The starting design is a 69-residue minibinder that lays two helices against its target, a calponin-homology (CH) domain-containing protein.

Starting design: MSEEKKKEVIEMLEELEEKAEFQGKYLVRQIKKLLDSGADKEEIIDFIEQFVNYMESKLEEIIEKIKES

Target: MSFQNASTNLDQDLKNSRQSKYQSSEPEVKQWIYNILSIPKNIQTQYSQNNLDLLDILKDGEVLCKLGNLLPIDNKPTSKYKNSKMPFIQMENISFFLSTCKTIGIPHDEIFQTVDLFERKDPYQIIITLISFSRKAHDLSPTSFPTLIGPKTVKVKPTIPKKPIGLSSKYN

This is the structural model for those sequences.
């Protein structure tokens, strides 16, 4: 087992863990969105029949902007969104939601970048943003956002990769 | 031009700068993918023209704001 490969394996282990967290969390987040926006059952069925996951559903930015538009804030950037198949407009829609996240005080390290969603660079970061968004949105408008995403209490130790660099795993 | 209108135009430019950065990177990557996949030239040109038309629309918004001042 090579010491030099431990650094590369650490990066891949972290990406695999985040992908697994995305897969396990995305159904709950989808359901939360469906409930908040009152998405019709026939549309939900359409998403399932076309094998669309959370990021597919969010990609054009429309659903994200509808979430932002429910916030009781002035000068909503999300109010400017346009329904479009054109990717540059879809990226602009996403930017309106990200600007709204900054405005309501979501920490910058919890806000995804457009590439994380649009090109699936880091799907779990979308989950992180939406969890934080749900908490801020609930505080601002419990009427429009009556529920939260995710567990109420999570004991999280800082996770250093469990495989030590080279030396401590010396056994056959 | 009034200071208020200058401020509005600068704000529009800053928003456009932020969006254009990631949109430009996406444009280049997508053209590369289209070339690698053997897309015909009309498909590649149509994609580039989508971006050109989008940017033209954004710059026209800025031009109109300047004309209002």

All structures and binding outcomes here are computed rather than measured, with each verdict reflecting how a modelled interface is rated.

The binder gathers around target Phe88, using Gln23, Tyr26 and Leu27 from its first helix and Phe47, Gln50, Phe51 and Tyr54 from its second. Binder Phe22 lies against target Met91 and Thr114. Salt bridges border this patch: binder Glu15 pairs with target Lys80, Glu18 with Lys102, Arg29 with Glu119, and both Lys19 and Lys58 with Glu92.

## Design 1

What do Lys5Thr, Gln23Phe and Tyr54His do to the starting design?

Prediction: It ranks far worse, so the start remains the running best. Gln23 hydrogen-bonds to the backbone of target Phe88, Tyr54 touches target Phe88, Ile89 and Glu92, and Lys5 has no steady partner. The variant cannot be placed reliably, leaving the two interface substitutions as the likelier causes.

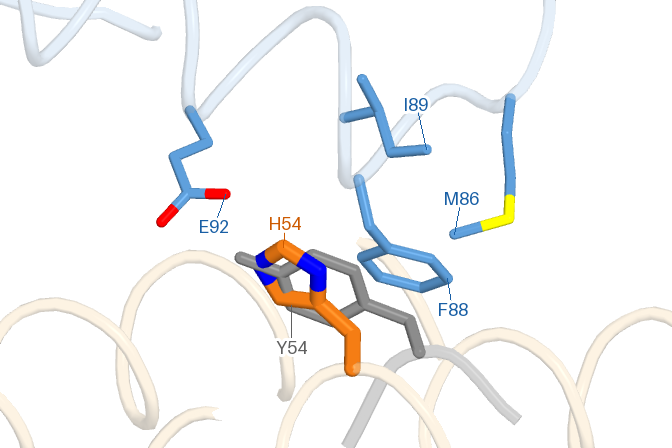
Tyr54His beside target Phe88, Ile89 and Glu92, with the old side chain gray, the new one orange and target residues blue. These views use one predicted model apiece and draw its polar contacts as dashes; only those that persist from model to model count as bonds in the text.

## Design 2

How does the start respond to Lys19Leu, Phe22Thr and Tyr54Phe?

Prediction: This design ranks far better and becomes the running best. Leu19 gives up a salt bridge to target Glu92 and rests against that residue and Met91. Thr22 keeps target Thr114 but leaves Met91, while Phe54 retains the tyrosine's partners. Shedding a charge and a hydroxyl may suit this largely nonpolar patch, though no substitution can be credited alone.

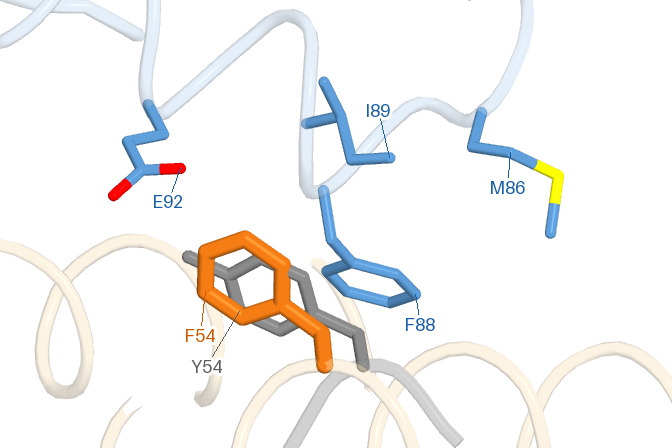
Tyr54Phe near target Met86, Phe88, Ile89 and Glu92.

## Design 3

What comes of adding Glu15His, Phe47Ile and Ser69Gly?

Prediction: The result ranks better, and all three carry forward into the new running best. Glu15 has no steady partner in design 2, whereas His15 hydrogen-bonds to target Glu92 and lies against Phe96. Ile47 still meets target Phe88, and position 69 makes no lasting contact. The histidine is a plausible but unproven source of the gain.

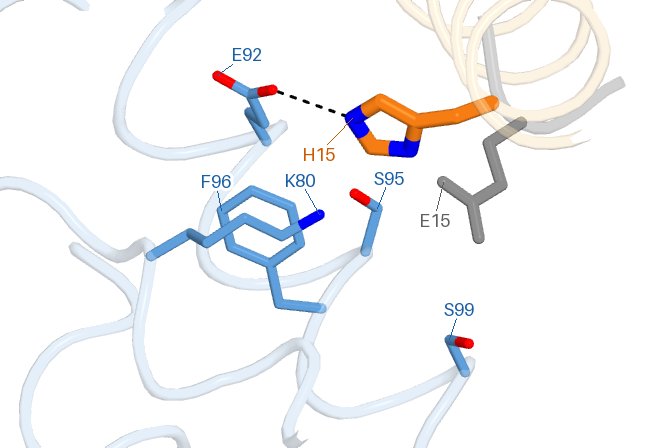
Glu15His with target Lys80, Glu92 and Phe96.

## Design 4

Where do Thr22Gln, Tyr26Gln and Gln50Trp leave the binder?

Prediction: It ranks far worse than the running best, with no dependable placement. The substitutions remove the Tyr26 ring, which spans target Pro87, Phe88, Met91, Phe118 and Glu119, and enlarge the side chains facing target Thr114 and Met86. Lost aromatic packing or crowding could be responsible.

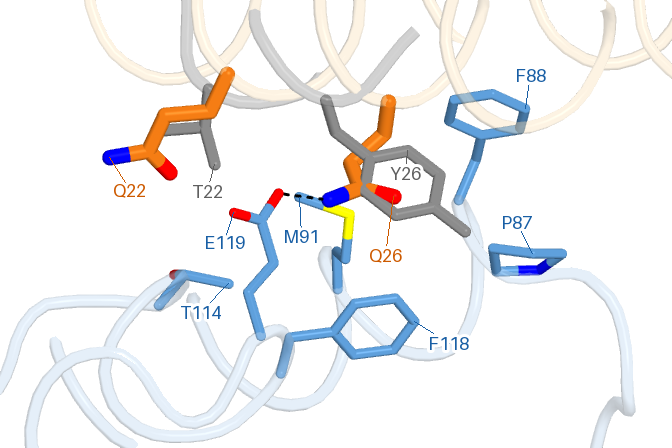
Tyr26Gln and Thr22Gln among target Phe88, Met91, Thr114 and Phe118.

## Design 5

How do Leu27Tyr, Arg29Met and Phe51Ile fare?

Prediction: Together they rank far worse. In the running best, Arg29 pairs with target Glu119, Phe51 presses on target Phe88, and Leu27 only grazes it. Methionine cannot form the salt bridge and tyrosine may crowd Phe88, but the variant's position is too uncertain to tell.

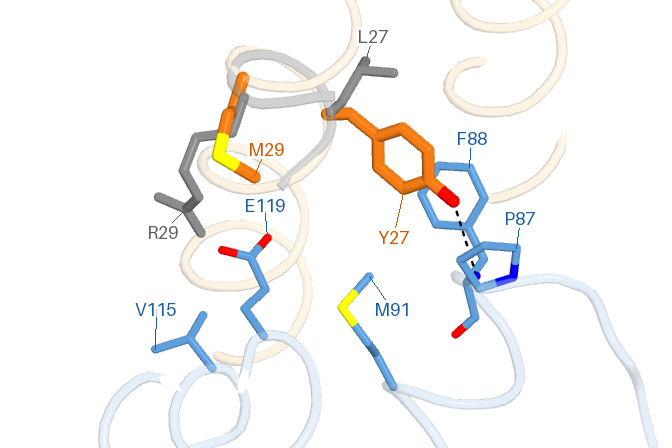
Leu27Tyr and Arg29Met near target Phe88, Val115 and Glu119.

## Design 6

What is the effect of Tyr26Ile, Arg29Val and Gln50Lys?

Prediction: The design ranks worse. Ile26 keeps target Met91 and Glu119 but trades Pro87, Phe88 and Phe118 for Thr114 and Val115. Val29 touches target Glu119 without a salt bridge, and Lys50 keeps the glutamine's partners. Since binder Gln30 and Lys33 form new polar links to Glu119, the missing ring may matter more than the missing arginine.

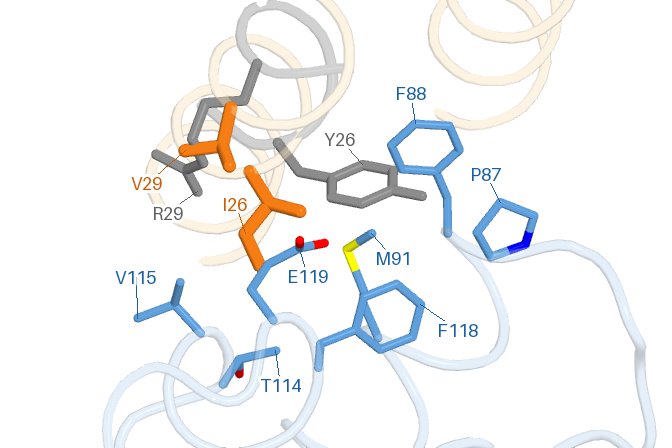
Tyr26Ile and Arg29Val with target Met91, Thr114, Val115 and Glu119.

## Design 7

What happens with Glu18Thr, Gln50His and Phe51Pro?

Prediction: This combination ranks far worse. Thr18 loses the salt bridge to target Lys102, and His50 holds target Met86 but not Phe88. Although Pro51 still touches Phe88, binder Tyr26 and Ile47 no longer do. Proline may distort the second helix and loosen the whole cluster.

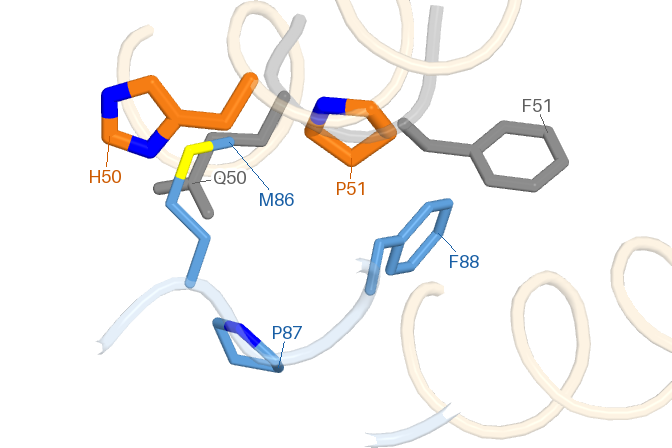
Gln50His and Phe51Pro beside target Met86, Pro87 and Phe88.

## Design 8

How does a binder with His15Met, Phe51Leu and Phe54Val compare?

Prediction: It ranks worse than the running best. Met15 meets target Leu98 and Ser99 instead of Glu92 and Phe96. Leu51 and Val54 both touch target Phe88, but the valine misses Ile89 and Glu92. The binder seems to shift: its Glu18 swaps target Lys102 for hydrogen bonds to Thr114, its Leu19 picks up Met91, and its Tyr26 leaves Glu119.

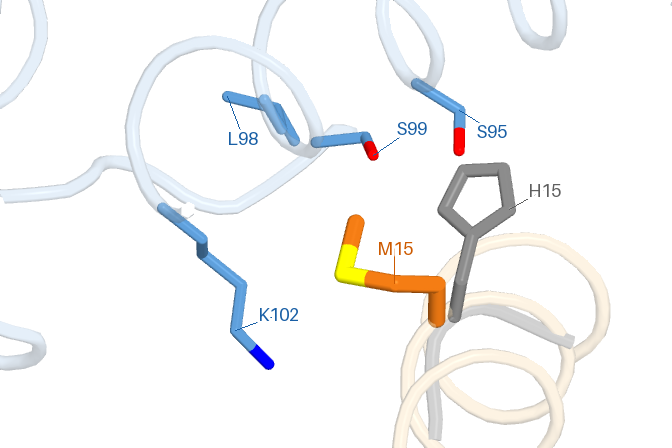
His15Met near target Leu98, Ser99 and Lys102, with the old binder laid onto the new pose.

## Design 9

What follows from Gln23His, Glu43Asp and Ile48Thr?

Prediction: The ranking is about the same, and design 3 stays the running best. Histidine, also a hydrogen-bond donor, preserves the glutamine's bond to the target Phe88 backbone and its packing against Phe88 and Met91. Positions 43 and 48 have no steady target partner. Binder Gln30 gains a hydrogen bond to target Glu119, while Thr22 loses target Thr114.

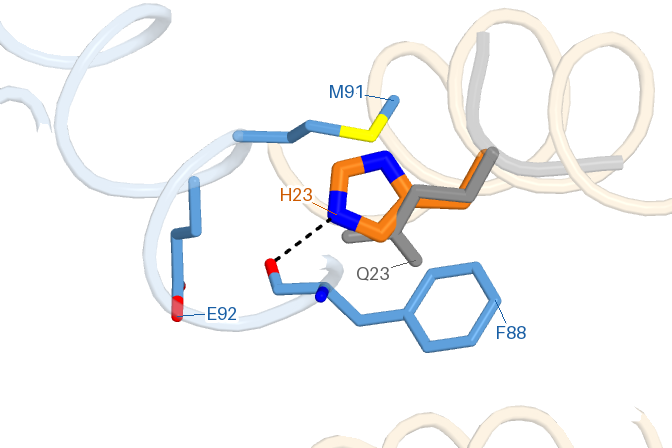
Gln23His with target Phe88, Met91 and Glu92.

## Design 10

What do Gln23Tyr, Phe54Arg and Lys58Ala bring?

Prediction: They rank far worse, and no trustworthy complex emerges. Alanine cannot replace the Lys58 salt bridge to target Glu92, and arginine puts a charge where Phe54 meets the nonpolar target Phe88 and Ile89. Either could hurt, as could a bulky tyrosine where Gln23 reaches the target backbone.

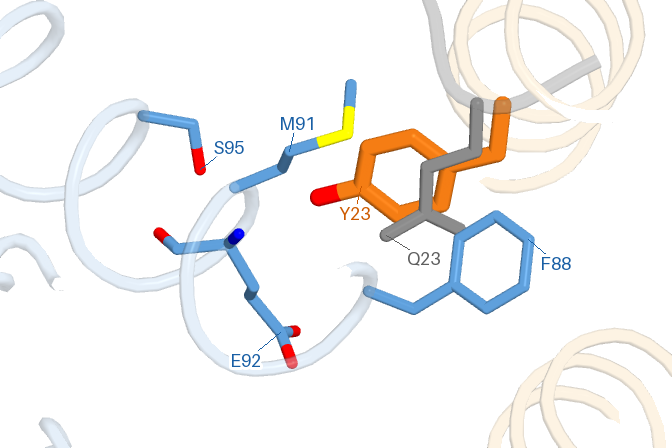
Gln23Tyr near target Phe88, Met91, Glu92 and Ser95.

## Design 11

How does the binder take Gln23Val, Asp40Pro and Asn53Ser?

Prediction: It ranks about level with the running best and does not replace it. Val23 fits against target Phe88 and Met91 without the backbone hydrogen bond, which suggests that the bond is dispensable. Loop position 40 and helix position 53 make no steady target contact. Binder His15 loses its packing against target Glu92.

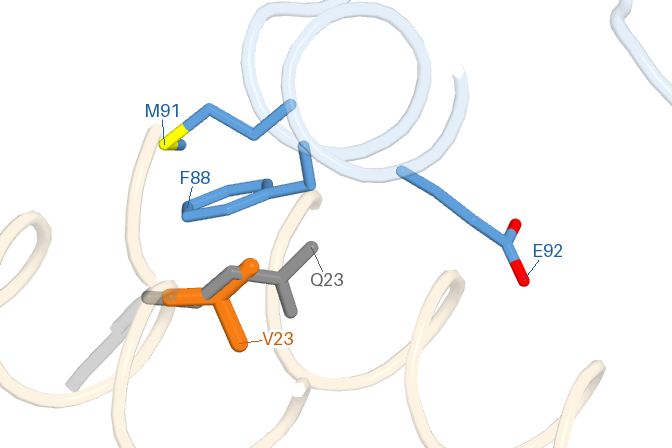
Gln23Val beside target Phe88, Met91 and Glu92.

## Design 12

Where does a design with Gln30Val, Phe51Glu and Phe54Leu rank?

Prediction: It ranks far worse and finds no convincing seat on the target. Gln30 only brushes target Glu119, but both phenylalanines lie against target Phe88. Burying a glutamate beside that ring is probably costly, and the smaller Leu54 may add to the loss.

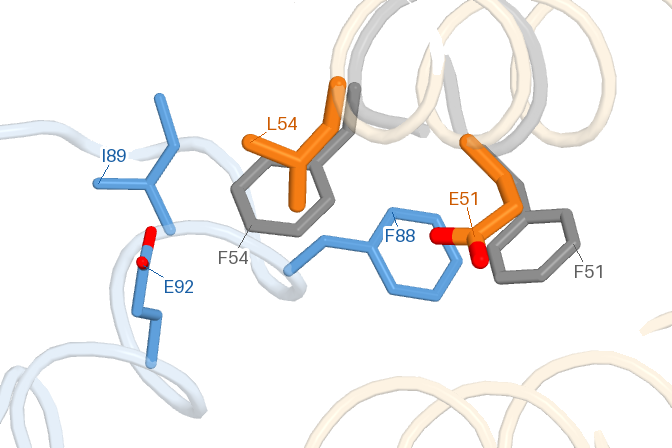
Phe54Leu and Phe51Glu with target Phe88, Ile89 and Glu92.

## Design 13

What about His15Lys, Arg29Tyr and Gln50Met?

Prediction: This set ranks far worse. Lys15 keeps none of the histidine's hold on target Glu92 and Phe96. Tyr29 leans on target Glu119 but has no charge to pair with it, while Met50 still meets target Met86 and Phe88. The losses at positions 15 and 29 seem the likeliest explanation.

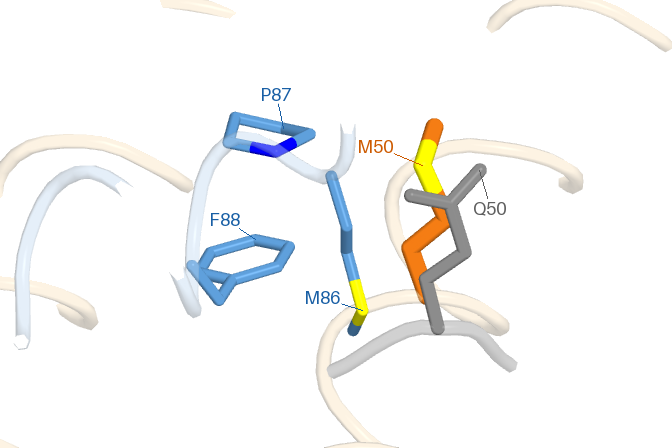
Gln50Met next to target Met86, Pro87 and Phe88.

## Design 14

How do His15Val, Gln23Ile and Ile47Val affect the ranking?

Prediction: The design ranks far worse. Val15 loses target Glu92 and Phe96, and the shorter Val47 scarcely reaches target Phe88. Ile23 keeps the packing but drops the hydrogen bond, much like the tolerated valine in design 11, so suspicion falls more on positions 15 and 47.

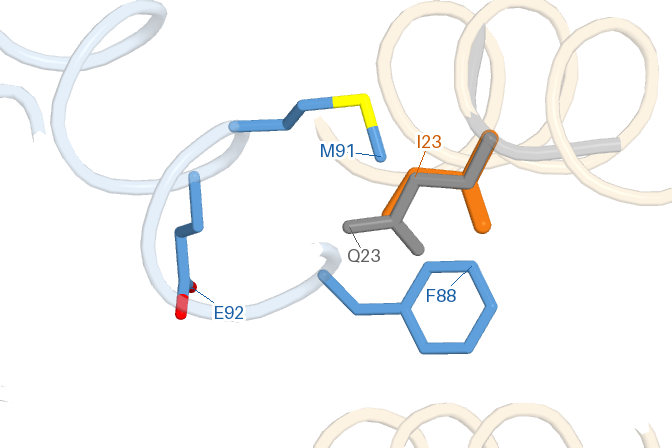
Gln23Ile among target Phe88, Met91 and Glu92.

## Design 15

What results from Glu4Lys, Glu11Lys and Gln23His?

Prediction: The ranking is essentially unchanged, and the running best stands. Neither charge reversal involves a steady target contact, and His23 again reproduces the glutamine's interactions. Binder Leu27 settles against target Phe88 and Lys33 pairs with target Glu119, while Thr22 leaves target Thr114.

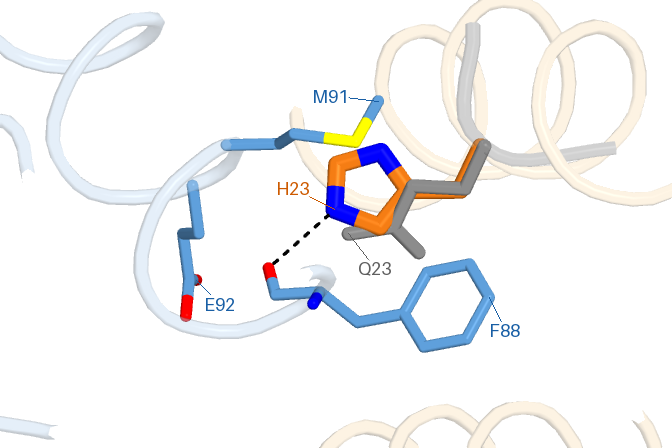
Gln23His facing target Phe88, Met91 and Glu92.

## Design 16

How does the combination of His15Asn, Tyr26Leu and Phe54Ala perform?

Prediction: It ranks far worse, and its position on the target is unresolved. Each substitution removes a ring: His15 from beside target Glu92 and Phe96, and Tyr26 and Phe54 from around target Phe88. The smaller replacements probably cover too little of that surface.

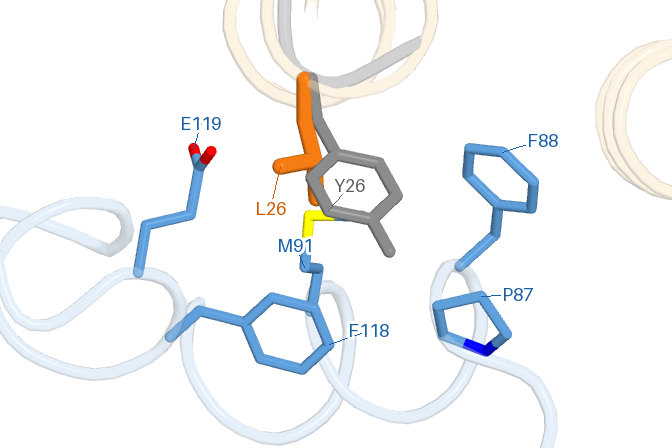
Tyr26Leu near target Phe88, Met91 and Phe118, with the variant laid onto the earlier design's pose.

## Design 17

What do Leu13Ser, Gln23Pro and Glu64Asp do?

Prediction: With these, the binder ranks far worse. Pro23 touches target Phe88 but loses Met91 and the hydrogen bond, while positions 13 and 64 have no steady target partner. Binder Leu27 gains contact with Phe88, but His15, Glu18 and Leu19 lose target Phe96, Lys102 and Glu92, respectively. Proline may bend the first helix, and Ser13 may weaken the fold.

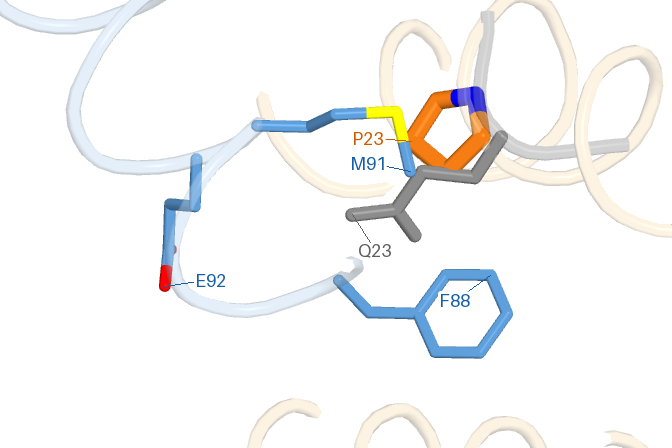
Gln23Pro with target Phe88, Met91 and Glu92.

## Design 18

What is the outcome of Ile47Leu, Phe51Tyr and Lys58Asp?

Prediction: The design ranks far worse. Leu47 and Tyr51 both stay against target Phe88, but Asp58 replaces a salt bridge with a negative charge close to target Glu92. Binder His15 also loses its hydrogen bond and packing with that glutamate. Repulsion is a likely contributor, though it is not tested alone.

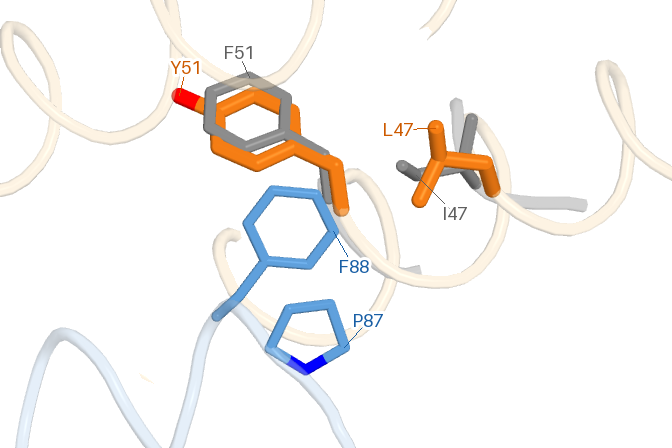
Ile47Leu and Phe51Tyr beside target Pro87 and Phe88.

## The overall best

Design 3 is the overall best and ranks far better than the start, with a confidently predicted interface. It carries Glu15His, Lys19Leu, Phe22Thr, Phe47Ile, Tyr54Phe and Ser69Gly.

Its sequence: MSEEKKKEVIEMLEHLEELAETQGKYLVRQIKKLLDSGADKEEIIDIIEQFVNFMESKLEEIIEKIKEG

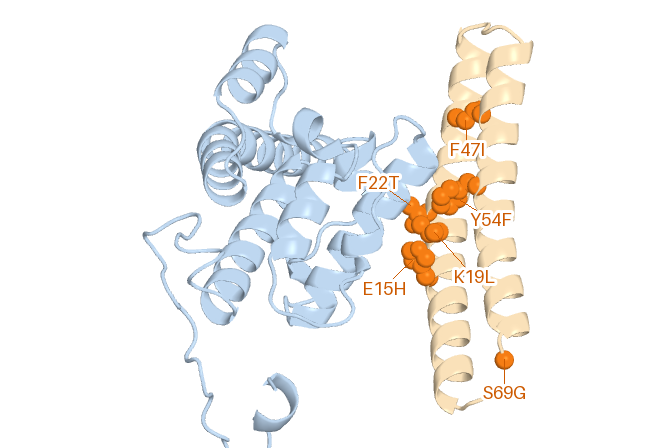
The whole final complex, with the target pale blue, the binder pale orange and side chains that differ from the start as orange spheres.

## What this target wants

The predictions favor a largely nonpolar enclosure for target Phe88, built from binder Tyr26, Ile47, Phe51 and Phe54, with Gln50 alongside. Rings appear especially useful at position 26, which extends to target Phe118, and position 54, which extends to target Ile89 and Glu92. Binder position 23 accepts glutamine, histidine or valine against target Phe88 and Met91. Leu19 and Thr22 accompany Phe54 in the largest gain.

Around that core, the favored binder offers His15 to target Glu92 and Phe96, along with complementary charges: Lys58 for target Glu92, Arg29 for Glu119 and Glu18 for Lys102.

Because substitutions come in groups, the cautions are inferences. The predictions disfavor proline in the contacting helices, charged side chains at binder positions 51 and 54, an acid at 58, and loss of the rings at 15, 26, 51 and 54.